Student: The target is 2-amino-4-hydroxy-6-hydroxymethyldihydropteridine pyrophosphokinase from Prevotella, an enzyme of folate biosynthesis, and the binder is an antibody Fv.
Target sequence: MATLKQNASEQPKTNHPKTQQRMNKVIVAIGSNYDSRPRIEAAKKSLQRLIHNAGFTPEKETAPIGVSLPCANYTNLLAYGYTDISIDSLREHLKDIEKACGDKREERRKGKVAMDLDILLYGSSHHHDADWQRDYIKEMIHSIHHFLQDVNNIKQQ
Starting design, heavy (H:) and light (L:) variable domains: VH: EVQLVESGGGLVQPGGSLRLSCAASGFTFSSHKMNWVRQAPGKGLEWVANINQILGIPYYVDSVRGRFTISRDNAKNSLYLQMNSLRAEDTAVYYCARTGISDGGEIIRAFDYWGQGTLVTVSS VL: DIQMTQSPSTLSASVGDRVTITCRASQSVDDDLAWYQQKPRKAPKLLIYKASSLHSGVPSRFSGSGSGTEFTLTISSLQPDDFATYYCQQYDDAVWTFGGGTKVEIK

Predicted structure:
């Protein structure tokens, strides 16, 4: 079941730009293993303001893998949509969202990840290649394969 | 020619309030994270606050959190600092500073342009 | 908090001298380090960012080096316009702090 949540979004109703230099497809992985419900809600609101026509996959819980410290399960999802800012600018905004959600370096050392936002796709470039190999990522990517099929349409606009 | 012009400084008693403004010109204001940096008389520089250009997310040094509010109006190319519950240790020149972008469009994150500053004096 | 320690606090030099100013971070800041020049009653000006990248319009006699916890600013041949106070600044995501400054004075 793929839900088209894009239409229910409170996104601005402007059409995305028709020129290819203005819009890039993006996929952002969202993860949290500490008090995740309110933090994911806050991150989704910020991402809806940052990413044009933002959509979100259903959440998935995963066990922590290969960690030496005790930590809770992760709640994961993907945000997908379009952006007209550079990848470096996007990374800076994502860092700001992480901090606003309470993410702290010292808590990460204790295995508490309040908010983790990673770019998986920007335009045609894949990022965090190891993450693309994880089963839960593959499942979430499969659920939005229709979004990936439209890459050429955005570039030609 | 990038220009940043601060205003709104002055003399105020402890516990008082001031609102600083920074008028920006010569660049696309809405593309830059903006900052306030202060310098007490005869002392070094201290970063005070910044504000995200799209999301409006602010961040503060601990000593001003809860007392100062940074804001921006991208339509007016303006940055603001509302300072409440002022203390003697807030006495400083306050600079408006822009987070930089390199010639290649990379975010520098250092402060590439500064205003001339506006003096805030908190004294009985 | 990442503390930035500059040395020396004051440096006397003559025109033409090679000047080296050091900055030490209490923990690694990778190459997220900037250098600023400030003259009396004026705002700071950016000289160097990313530890070694020269900001546009800065004379080539200025250079920066280092990474991690140890950084230097070098002026290869001091000019009259270079008598000023110099600050380093780390800009790691979590905490932004300046060094205490180095005043370069006429000998």
């Amino acid at each position: 079941m793929a839900t088209l949540k894009q239409n229910a979004s409170e996104q601005p109703k402007t059409n995305h730009p028709k020129t290819q230099q203005r819009m890039n497809k993006v996929i952002v992985a969202i993860g949290s293993n500490y008090d995740s419900r309110p933090r994911i809600e806050a991150a989704k609101k910020s991402l809806q303001r940052l990413i044009h026509n933002a959509g979100f996959t259903p959440e998935k819980e995963t066990a922590p893998i290969g960690v030496s410290l005790p930590c809770a399960n992760y709640t994961n999802l993907l945000a997908y949509g379009y952006t007209d800012i550079s990848i470096d600018s996007l990374r800076e905004h994502l860092k700001d969202i992480e901090k606003a959600c309470g993410d702290k370096r010292e808590e990460r050392r204790k295995g508490k990840v309040a908010m983790d936002l990673d770019i998986l796709l920007y335009g045609s470039s894949h990022h965090h290649d190891a993450d693309w190999q994880r089963d839960y990522i593959k499942e979430m990517i499969h659920s939005i394969h229709h979004f990936l099929q439209d890459v050429n349409n955005i570039k030609q606009q | 020619e990038v220009q940043l012009v601060e205003s709104g400084g002055g003399l105020v008693q402890p516990g008082g309030s001031l609102r600083l403004s920074c008028a920006a010109s010569g660049f696309t204001f809405s593309s830059h994270k903006m900052n306030w940096v202060r310098q007490a008389p005869g002392k070094g520089l201290e970063w005070v606050a910044n504000i995200n250009q799209i999301l409006g997310i602010p961040y503060y040094v601990d000593s001003v959190r809860g007392r100062f509010t940074i804001s921006r109006d991208n339509a007016k190319n303006s940055l603001y600092l509302q300072m409440n519950s002022l203390r003697a240790e807030d006495t400083a020149v306050y600079y408006c500073a822009r987070t930089g972008i390199s010639d290649g469009g990379e975010i520098i994150r250092a402060f590439d342009y500064w205003g001339q500053g506006t003096l805030v004096t908190v004294s009985s | 908090d990442i503390q930035m320690t500059q040395s020396p606090s004051t440096l006397s030099a003559s025109v033409g001298d090679r000047v080296t100013i050091t900055c030490r971070a209490s923990q690694s800041v990778d190459d997220d380090l900037a250098w600023y020049q400030q003259k009396p009653r004026k705002a700071p000006k950016l000289l160097i960012y990313k530890a070694s990248s020269l900001h546009s319009g800065v004379p080539s006699r200025f250079s920066g080096s280092g990474s991690g916890t140890e950084f230097t600013l070098t002026i290869s041949s001091l000019q009259p316009d270079d008598f000023a106070t110099y600050y380093c600044q780390q800009y790691d995501d979590a905490v932004w702090t300046f060094g205490g400054g180095t005043k370069v004075e006429i000998k």
How does this design sit on the target?

Tutor: Mostly through its heavy chain, on the target's helices. Residues are numbered sequentially along each chain, not by an antibody scheme. In CDR-H2, H:Asn52 hydrogen-bonds to the target's His93 and Asp96, and H:Gln53 rests against His93. H:Ile54, H:Leu55 and H:Ile57 supply nonpolar contacts: Ile54 with Leu50, Ile85 and His93, Leu55 with Ser46 and Ile97, and Ile57 with Asp96, Ile97 and Ala100. The backbone of H:Leu55 also hydrogen-bonds to Arg49.

Around that patch, H:Lys33 forms a salt bridge with the target's Asp96, H:Arg109 with Glu92, and L:Asp92 with Arg105. H:Ile107 lies against Asp88 and Glu92. Two spots look less comfortable: H:Glu106 is near Asp88, and H:Arg109 is near Lys95, like charges in both cases.

Student: How far can I trust all this?

Tutor: As far as a computation goes. The structures and the effects of mutations both come from a structure prediction model, and no experiment has confirmed any of them.

Student: Then take step 1, H:asparagine 52 to leucine. What does it do?

Tutor: The asparagine hydrogen-bonds to the target's His93 and Asp96. With leucine, predicted affinity falls sharply, and the template stays as it is. The model offers no pose it trusts, so there are no new contacts to read. A likely reason is polarity: leucine's side chain cannot hydrogen-bond to either partner.

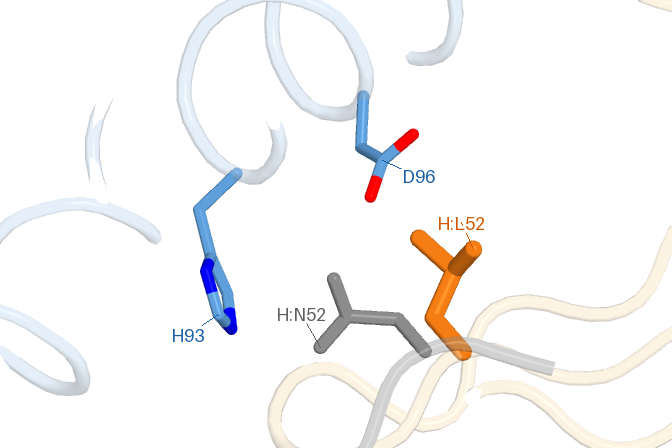
Close-up of H:asparagine 52 to leucine, with the old side chain gray, the new one orange and the target's His93 and Asp96 blue. Throughout, dashed lines are the polar contacts of just the one model drawn; the text goes by what most predictions agree on, which may be fewer bonds.

Student: Step 2 pairs H:leucine 55 to proline with L:aspartate 92 to glutamine. What happens?

Tutor: H:Leu55 sits against the target's Ser46 and Ile97, with its backbone hydrogen-bonded to Arg49, while L:Asp92 forms a salt bridge with Arg105. Together the mutations make predicted affinity drop steeply, so neither is kept. The predicted complex is too uncertain to interpret. Proline is smaller than leucine, and glutamine lacks the charge that pairs with Arg105. Either change could hurt, and this step cannot divide the blame.

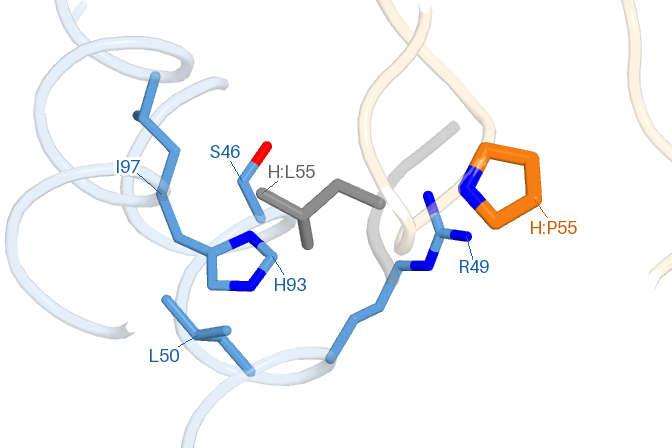
Close-up of H:leucine 55 to proline, laid onto the earlier design's pose, with the target's Ser46, Arg49, Leu50, His93 and Ile97.

Student: Step 3 is H:proline 58 to alanine. Does that residue touch anything?

Tutor: Nothing steadily. Even so, predicted affinity rises, and alanine 58 joins the template. The alanine makes no steady contact either; the changes are next door. H:Leu55 now reaches the target's Leu50, and the side chain of H:Tyr59 hydrogen-bonds to the backbone of Asp96 and Ala100. Perhaps the smaller, less rigid residue lets its neighbors settle better.

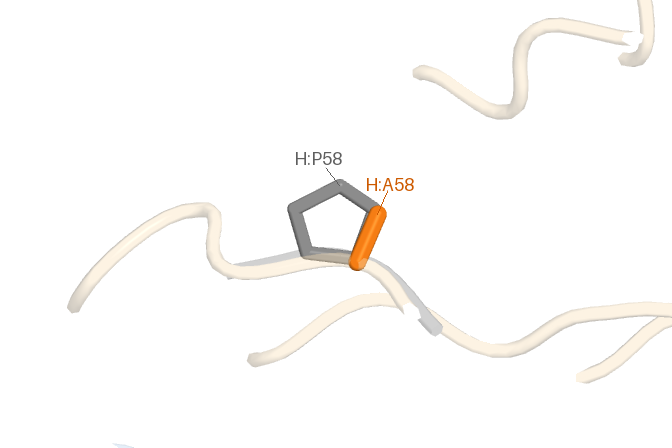
Close-up of H:proline 58 to alanine, where no target residue is close enough to be drawn.

Student: Step 4 moves to the light chain, L:valine 95 to isoleucine. What does the valine do, and what changes?

Tutor: The valine has no steady contact with the target. Predicted affinity holds level, and the mutation is not carried forward. Isoleucine makes no steady contact either. Swapping one nonpolar side chain for a slightly larger one, away from the target, plausibly matters little.

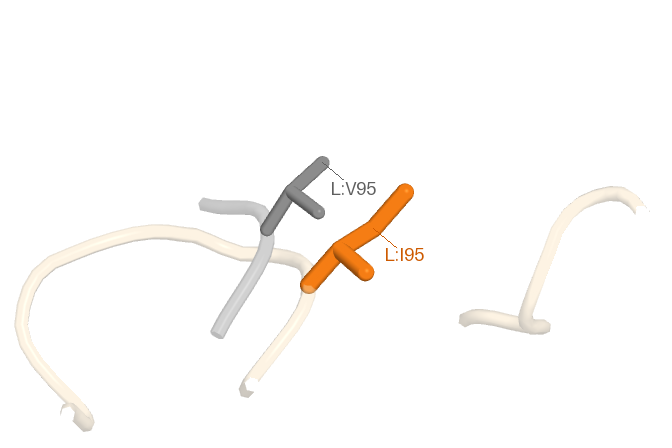
Close-up of L:valine 95 to isoleucine, where no target residue is close enough to be drawn.

Student: In step 5, H:leucine 55 becomes glutamine. How does that go?

Tutor: In the current template the leucine touches the target's Ser46, Leu50 and Ile97, and its backbone hydrogen-bonds to Arg49. Predicted affinity falls heavily with glutamine, and the template is unchanged. Again the model commits to no reliable pose. The likely cost is putting a polar side chain where a nonpolar one meets Leu50 and Ile97.

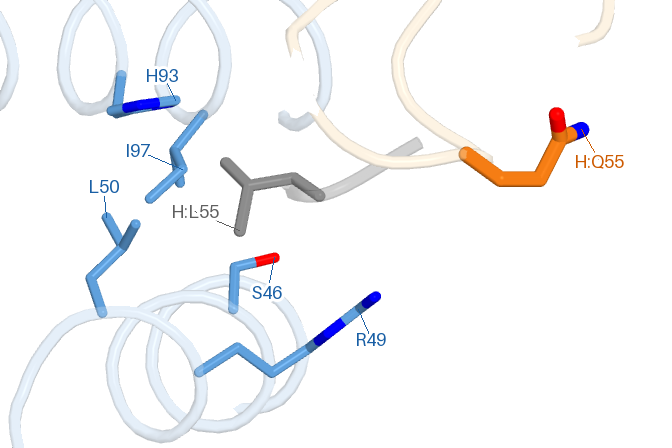
Close-up of H:leucine 55 to glutamine, laid onto the earlier design's pose, with the target's Ser46, Arg49, Leu50, His93 and Ile97.

Student: Step 6 combines H:tyrosine 59 to leucine with L:serine 28 to leucine. What do the old residues contribute?

Tutor: The side chain of H:Tyr59 hydrogen-bonds to the backbone of the target's Asp96 and Ala100 and rests against Lys99. L:Ser28 only grazes Arg105. With both mutations predicted affinity rises, and both enter the template. H:Leu59 keeps Lys99 but gives up the hydrogen bonds, and L:Leu28 still only grazes Arg105. Meanwhile L:Asp93 gains salt bridges with Lys99 and Arg105. Those opposite charges may help, but the step doesn't show which mutation deserves the credit.

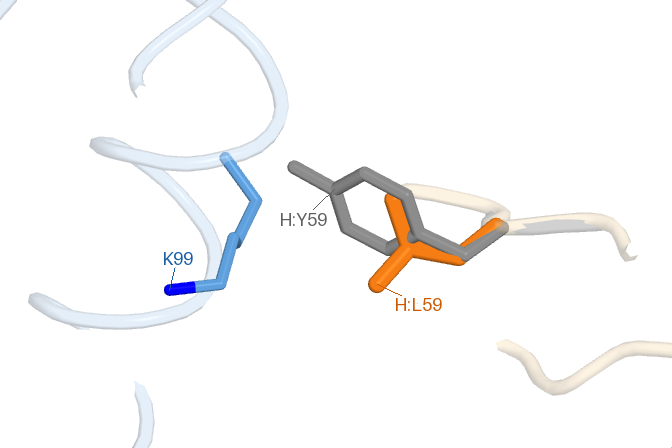
Close-up of H:tyrosine 59 to leucine, with the old binder laid onto the new pose and the target's Lys99 drawn.

Student: Step 7 is H:lysine 33 to arginine, so the charge stays positive. Is that enough?

Tutor: The lysine forms a salt bridge with the target's Asp96. With arginine, predicted affinity falls, and lysine stays in the template. Arginine actually bridges both Glu92 and Asp96, but the pose shifts: H:Gln53 loses His93, and L:Asp1 comes near Glu106, a like charge. Arginine's greater size may force that shift, so an extra salt bridge need not pay for itself.

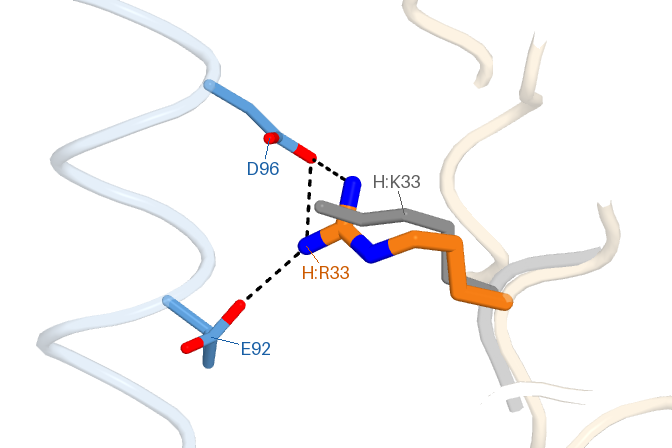
Close-up of H:lysine 33 to arginine, with the target's Glu92 and Asp96.

Student: Step 8 changes two light-chain neighbors, L:glutamine 27 to leucine and L:leucine 28 to asparagine. What is the effect?

Tutor: Both old residues have only slight contact with the target's Arg105. Predicted affinity stays about where it was, and the template keeps Gln27 and Leu28. The new Leu27 lies against Arg105, and the backbone of Asn28 hydrogen-bonds to it, but L:Asp93 loses its salt bridge with that same arginine. Gains and loss may roughly cancel.

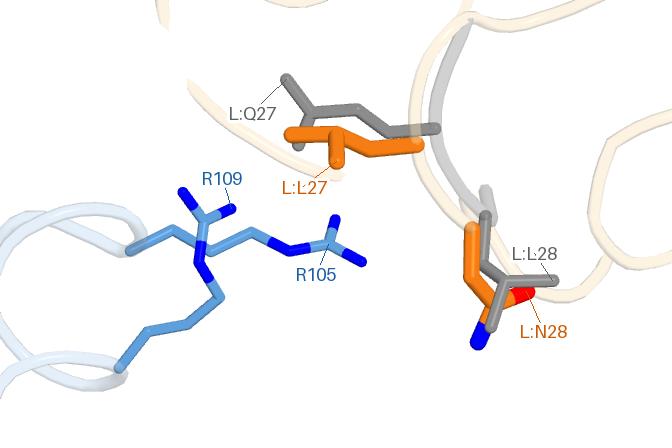
Close-up of L:glutamine 27 to leucine and L:leucine 28 to asparagine, with the target's Arg105 and Arg109.

Student: Step 9 puts a charge into CDR-H2, H:isoleucine 54 to arginine. What becomes of the contacts there?

Tutor: The isoleucine touches the target's Leu50 and His93, and its backbone hydrogen-bonds to Arg49. Predicted affinity barely moves, and the mutation is left out of the template. Arginine keeps His93 and forms a salt bridge with Asp84. The pose shifts, however, costing H:Leu55 its contact with Ser46 and L:Asp93 its contacts with Arg105. The new charge pair may offset what is lost.

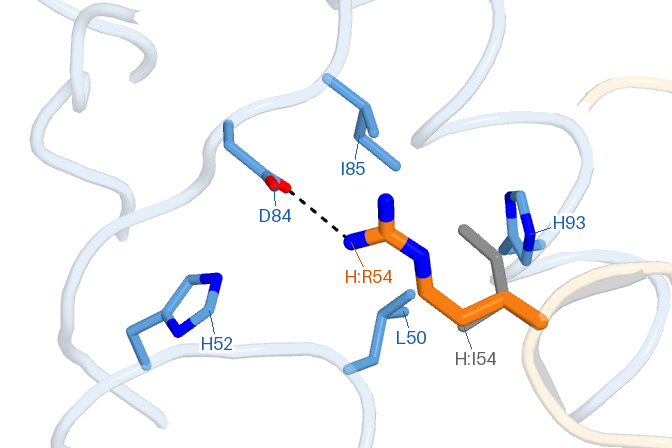
Close-up of H:isoleucine 54 to arginine, with the old binder laid onto the new pose and the target's Leu50, His52, Asp84, Ile85 and His93.

Student: Step 10 is H:isoleucine 57 to threonine. What does the isoleucine hold?

Tutor: It lies against the target's Asp96, Ile97 and Ala100. Predicted affinity falls with threonine, so isoleucine remains. Threonine keeps only Ala100, though H:Lys33 now also rests against Asp96. The smaller, more polar side chain probably gives up too much nonpolar contact.

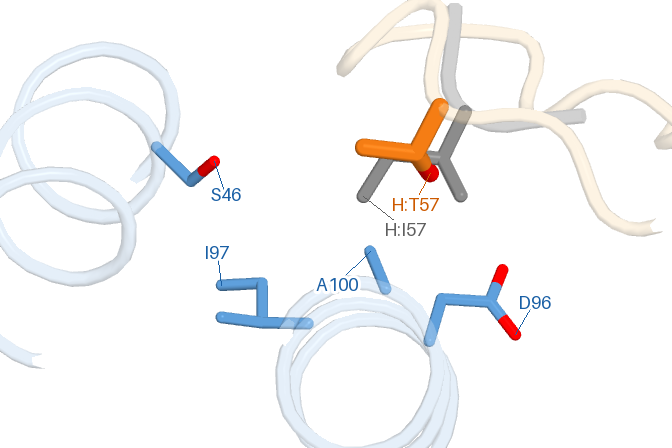
Close-up of H:isoleucine 57 to threonine, with the target's Ser46, Asp96, Ile97 and Ala100.

Student: For step 11, H:glutamine 53 becomes lysine. What follows?

Tutor: The glutamine rests against the target's His93. Predicted affinity falls a long way with lysine, and the template is untouched. Yet lysine keeps His93 and adds a hydrogen bond to Ser89. Nearby, H:Ile54 gains contact with Ile85 and a backbone hydrogen bond to His93, while H:Asn52 trades its hydrogen bond to His93 for simple contact and H:Leu55 loses Ser46. These mixed changes don't explain so large a drop.

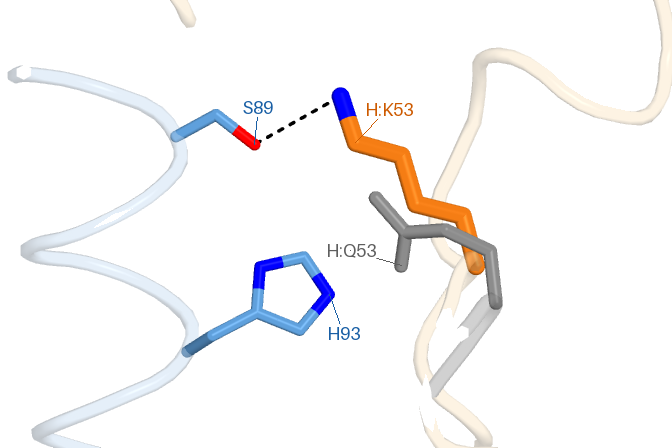
Close-up of H:glutamine 53 to lysine, with the target's Ser89 and His93.

Student: Step 12 returns to H:Ile57, this time isoleucine 57 to lysine. How does it compare with the template?

Tutor: The isoleucine still touches the target's Asp96, Ile97 and Ala100. Lysine brings a severe fall in predicted affinity and is not kept. No dependable pose emerges, so its contacts stay unknown. Along with the threonine result, this suggests the site wants a nonpolar side chain; a charged one suits Ile97 and Ala100 poorly.

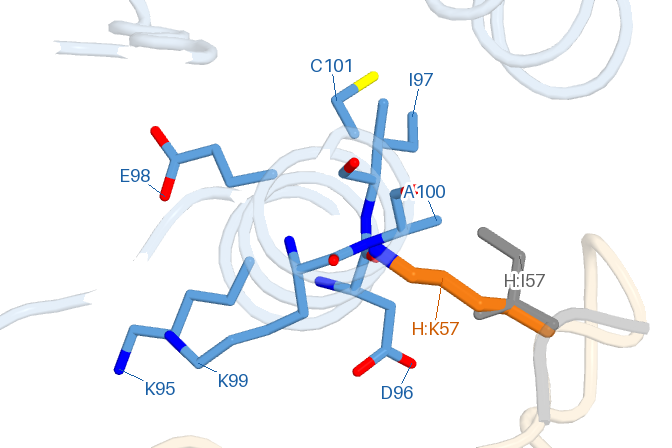
Close-up of H:isoleucine 57 to lysine, laid onto the earlier design's pose, with the target's Lys95, Asp96, Ile97, Glu98, Lys99, Ala100 and Cys101.

Student: Step 13 is L:leucine 28 to methionine. Does anything change?

Tutor: The leucine has just a slight brush with the target's Arg105. Predicted affinity is essentially unchanged, and leucine stays. Methionine brushes Arg105 in the same slight way. One flexible nonpolar side chain replaces another of similar size, so a flat result is reasonable.

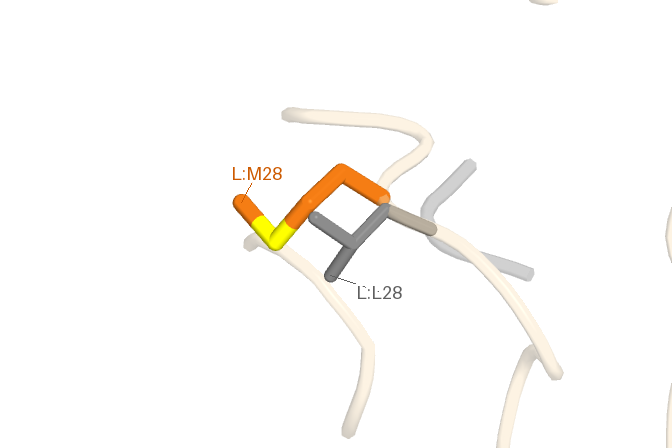
Close-up of L:leucine 28 to methionine, where no target residue is close enough to be drawn.

Student: Step 14 goes to CDR-H3, H:isoleucine 107 to leucine. What does this do?

Tutor: The isoleucine lies against the target's Asp88 and Glu92. Predicted affinity rises with leucine, which enters the template. Oddly, leucine keeps Asp88 but loses Glu92, so the contacts don't explain the gain. The two side chains are equally nonpolar and differ only in shape, which may be what matters.

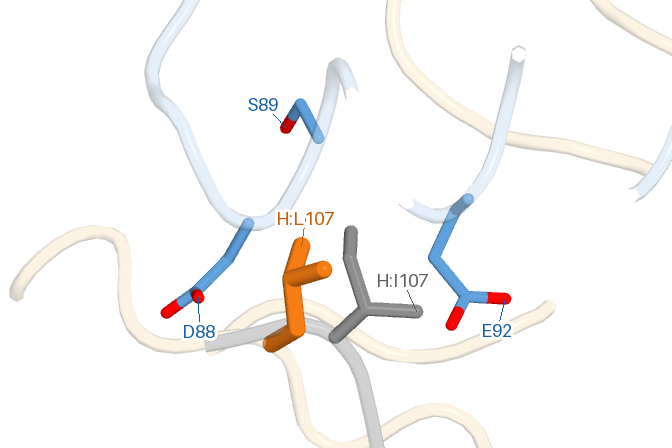
Close-up of H:isoleucine 107 to leucine, with the target's Asp88, Ser89 and Glu92.

Student: Step 15 makes two mutations, H:leucine 55 to isoleucine and H:leucine 59 to tyrosine. What is the result?

Tutor: H:Leu55 touches the target's Ser46, Leu50 and Ile97, with its backbone hydrogen-bonded to Arg49; H:Leu59 has slight contact with Asp96 and Lys99. Predicted affinity falls for the pair, and both leucines stay. Ile55 keeps its predecessor's contacts and adds His93. The side chain of Tyr59 hydrogen-bonds to the backbone of Asp96 and Ala100 and touches Lys99 and Ala100. But the pose shifts, and H:Ile54 loses its backbone hydrogen bond to Arg49, H:Ile57 its contact with Asp96, and L:Asp93 its contact with Arg105 beyond the salt bridge. Those losses may outweigh the gains, though neither mutation can be singled out.

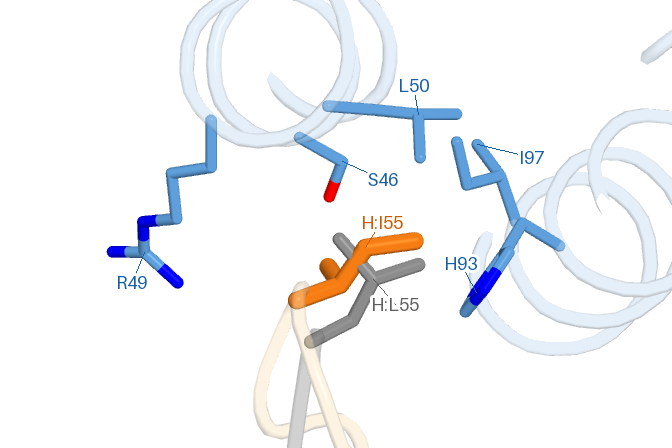
Close-up of H:leucine 55 to isoleucine, with the target's Ser46, Arg49, Leu50, His93 and Ile97.

Student: Step 16 tests H:leucine 59 to phenylalanine. How does an aromatic ring do there?

Tutor: Leucine touches the target's Asp96 and Lys99 only lightly. With phenylalanine, predicted affinity is about the same, and the template keeps leucine. Phenylalanine rests against Asp96, Lys99 and Ala100, and L:Ala94 gains contact with Lys99. The pose shifts, though, and L:Asp93 loses Arg105 altogether, salt bridge included. More nonpolar contact may be balanced by that lost charge pair.

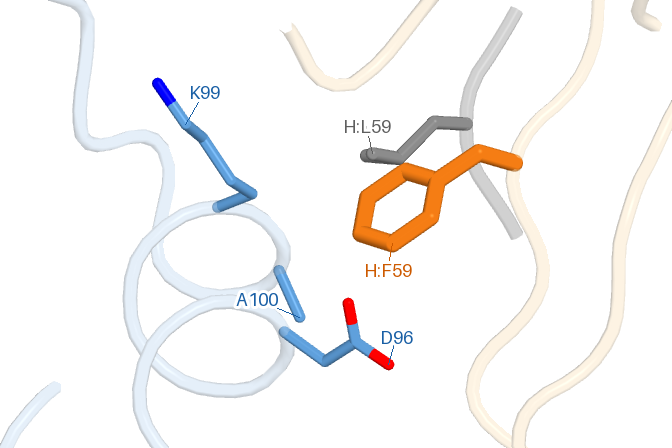
Close-up of H:leucine 59 to phenylalanine, with the target's Asp96, Lys99 and Ala100.

Student: And step 17, H:leucine 59 to tyrosine on its own?

Tutor: The starting point is the same leucine, lightly touching the target's Asp96 and Lys99. Predicted affinity falls, and leucine stays. Tyrosine rests against Lys99, and H:Lys33 gains a salt bridge with Glu92. The pose shifts again, costing H:Arg109 some of its contact with Glu92 and L:Asp93 its salt bridge with Lys99. Since phenylalanine is tolerated, the extra polar hydroxyl is a plausible culprit.

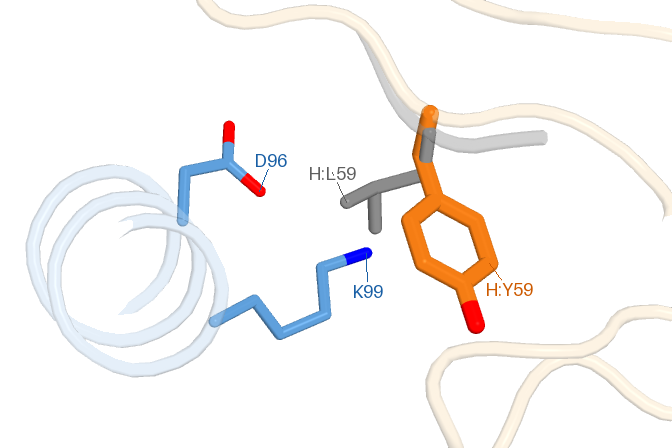
Close-up of H:leucine 59 to tyrosine, with the target's Asp96 and Lys99.

Student: So which design stands as the best overall?

Tutor: The template from step 14. It carries H:proline 58 to alanine, H:tyrosine 59 to leucine, H:isoleucine 107 to leucine and L:serine 28 to leucine, and its predicted affinity is far above the starting design's.
Final design, heavy and light variable domains: VH: EVQLVESGGGLVQPGGSLRLSCAASGFTFSSHKMNWVRQAPGKGLEWVANINQILGIALYVDSVRGRFTISRDNAKNSLYLQMNSLRAEDTAVYYCARTGISDGGELIRAFDYWGQGTLVTVSS VL: DIQMTQSPSTLSASVGDRVTITCRASQLVDDDLAWYQQKPRKAPKLLIYKASSLHSGVPSRFSGSGSGTEFTLTISSLQPDDFATYYCQQYDDAVWTFGGGTKVEIK

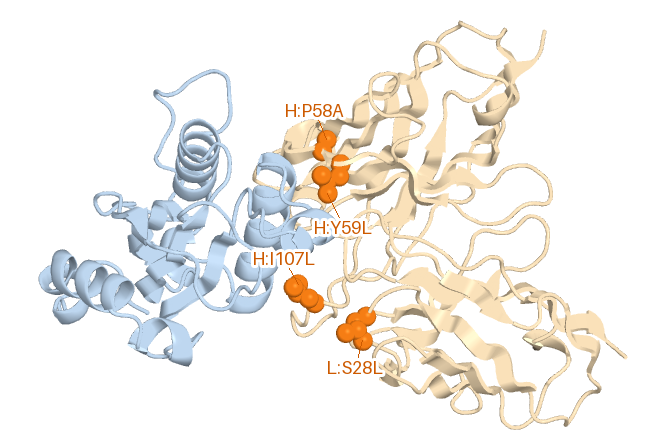
The whole final complex, with the target pale blue, the binder pale orange and the side chains that differ from the start shown as orange spheres.

Student: What does this target want from a binder, then?

Tutor: The predictions favor a nonpolar CDR-H2 ridge with polar residues beside it. H:Ile57 should stay nonpolar and fairly bulky, since threonine and lysine both lose. Leucine is the best residue tried at H:55: glutamine alone is very costly, while proline and isoleucine were tested only alongside other mutations. H:Ile54 is more forgiving, as arginine holds level there.

Among the polar positions, H:Asn52 appears to need its hydrogen-bonding side chain, judging by the one replacement tried. H:Gln53 tolerates lysine badly, for unclear reasons. At H:33, lysine's positive charge faces Asp96, and the larger arginine does worse.

At H:59, leucine or phenylalanine is favored over tyrosine, even though tyrosine can add hydrogen bonds. Alanine is favored over proline at H:58, and leucine over isoleucine at H:107. On the light chain, position 28 is tolerant, so serine to leucine there may have added little. Acidic L:Asp92 and L:Asp93 suit the basic Arg105, and Asp93 also pairs with Lys99, but neither aspartate was tested alone.

What to avoid, on these predictions, is polar or charged side chains at H:55 and H:57, a nonpolar one at H:52, and judging a mutation by its contact count alone.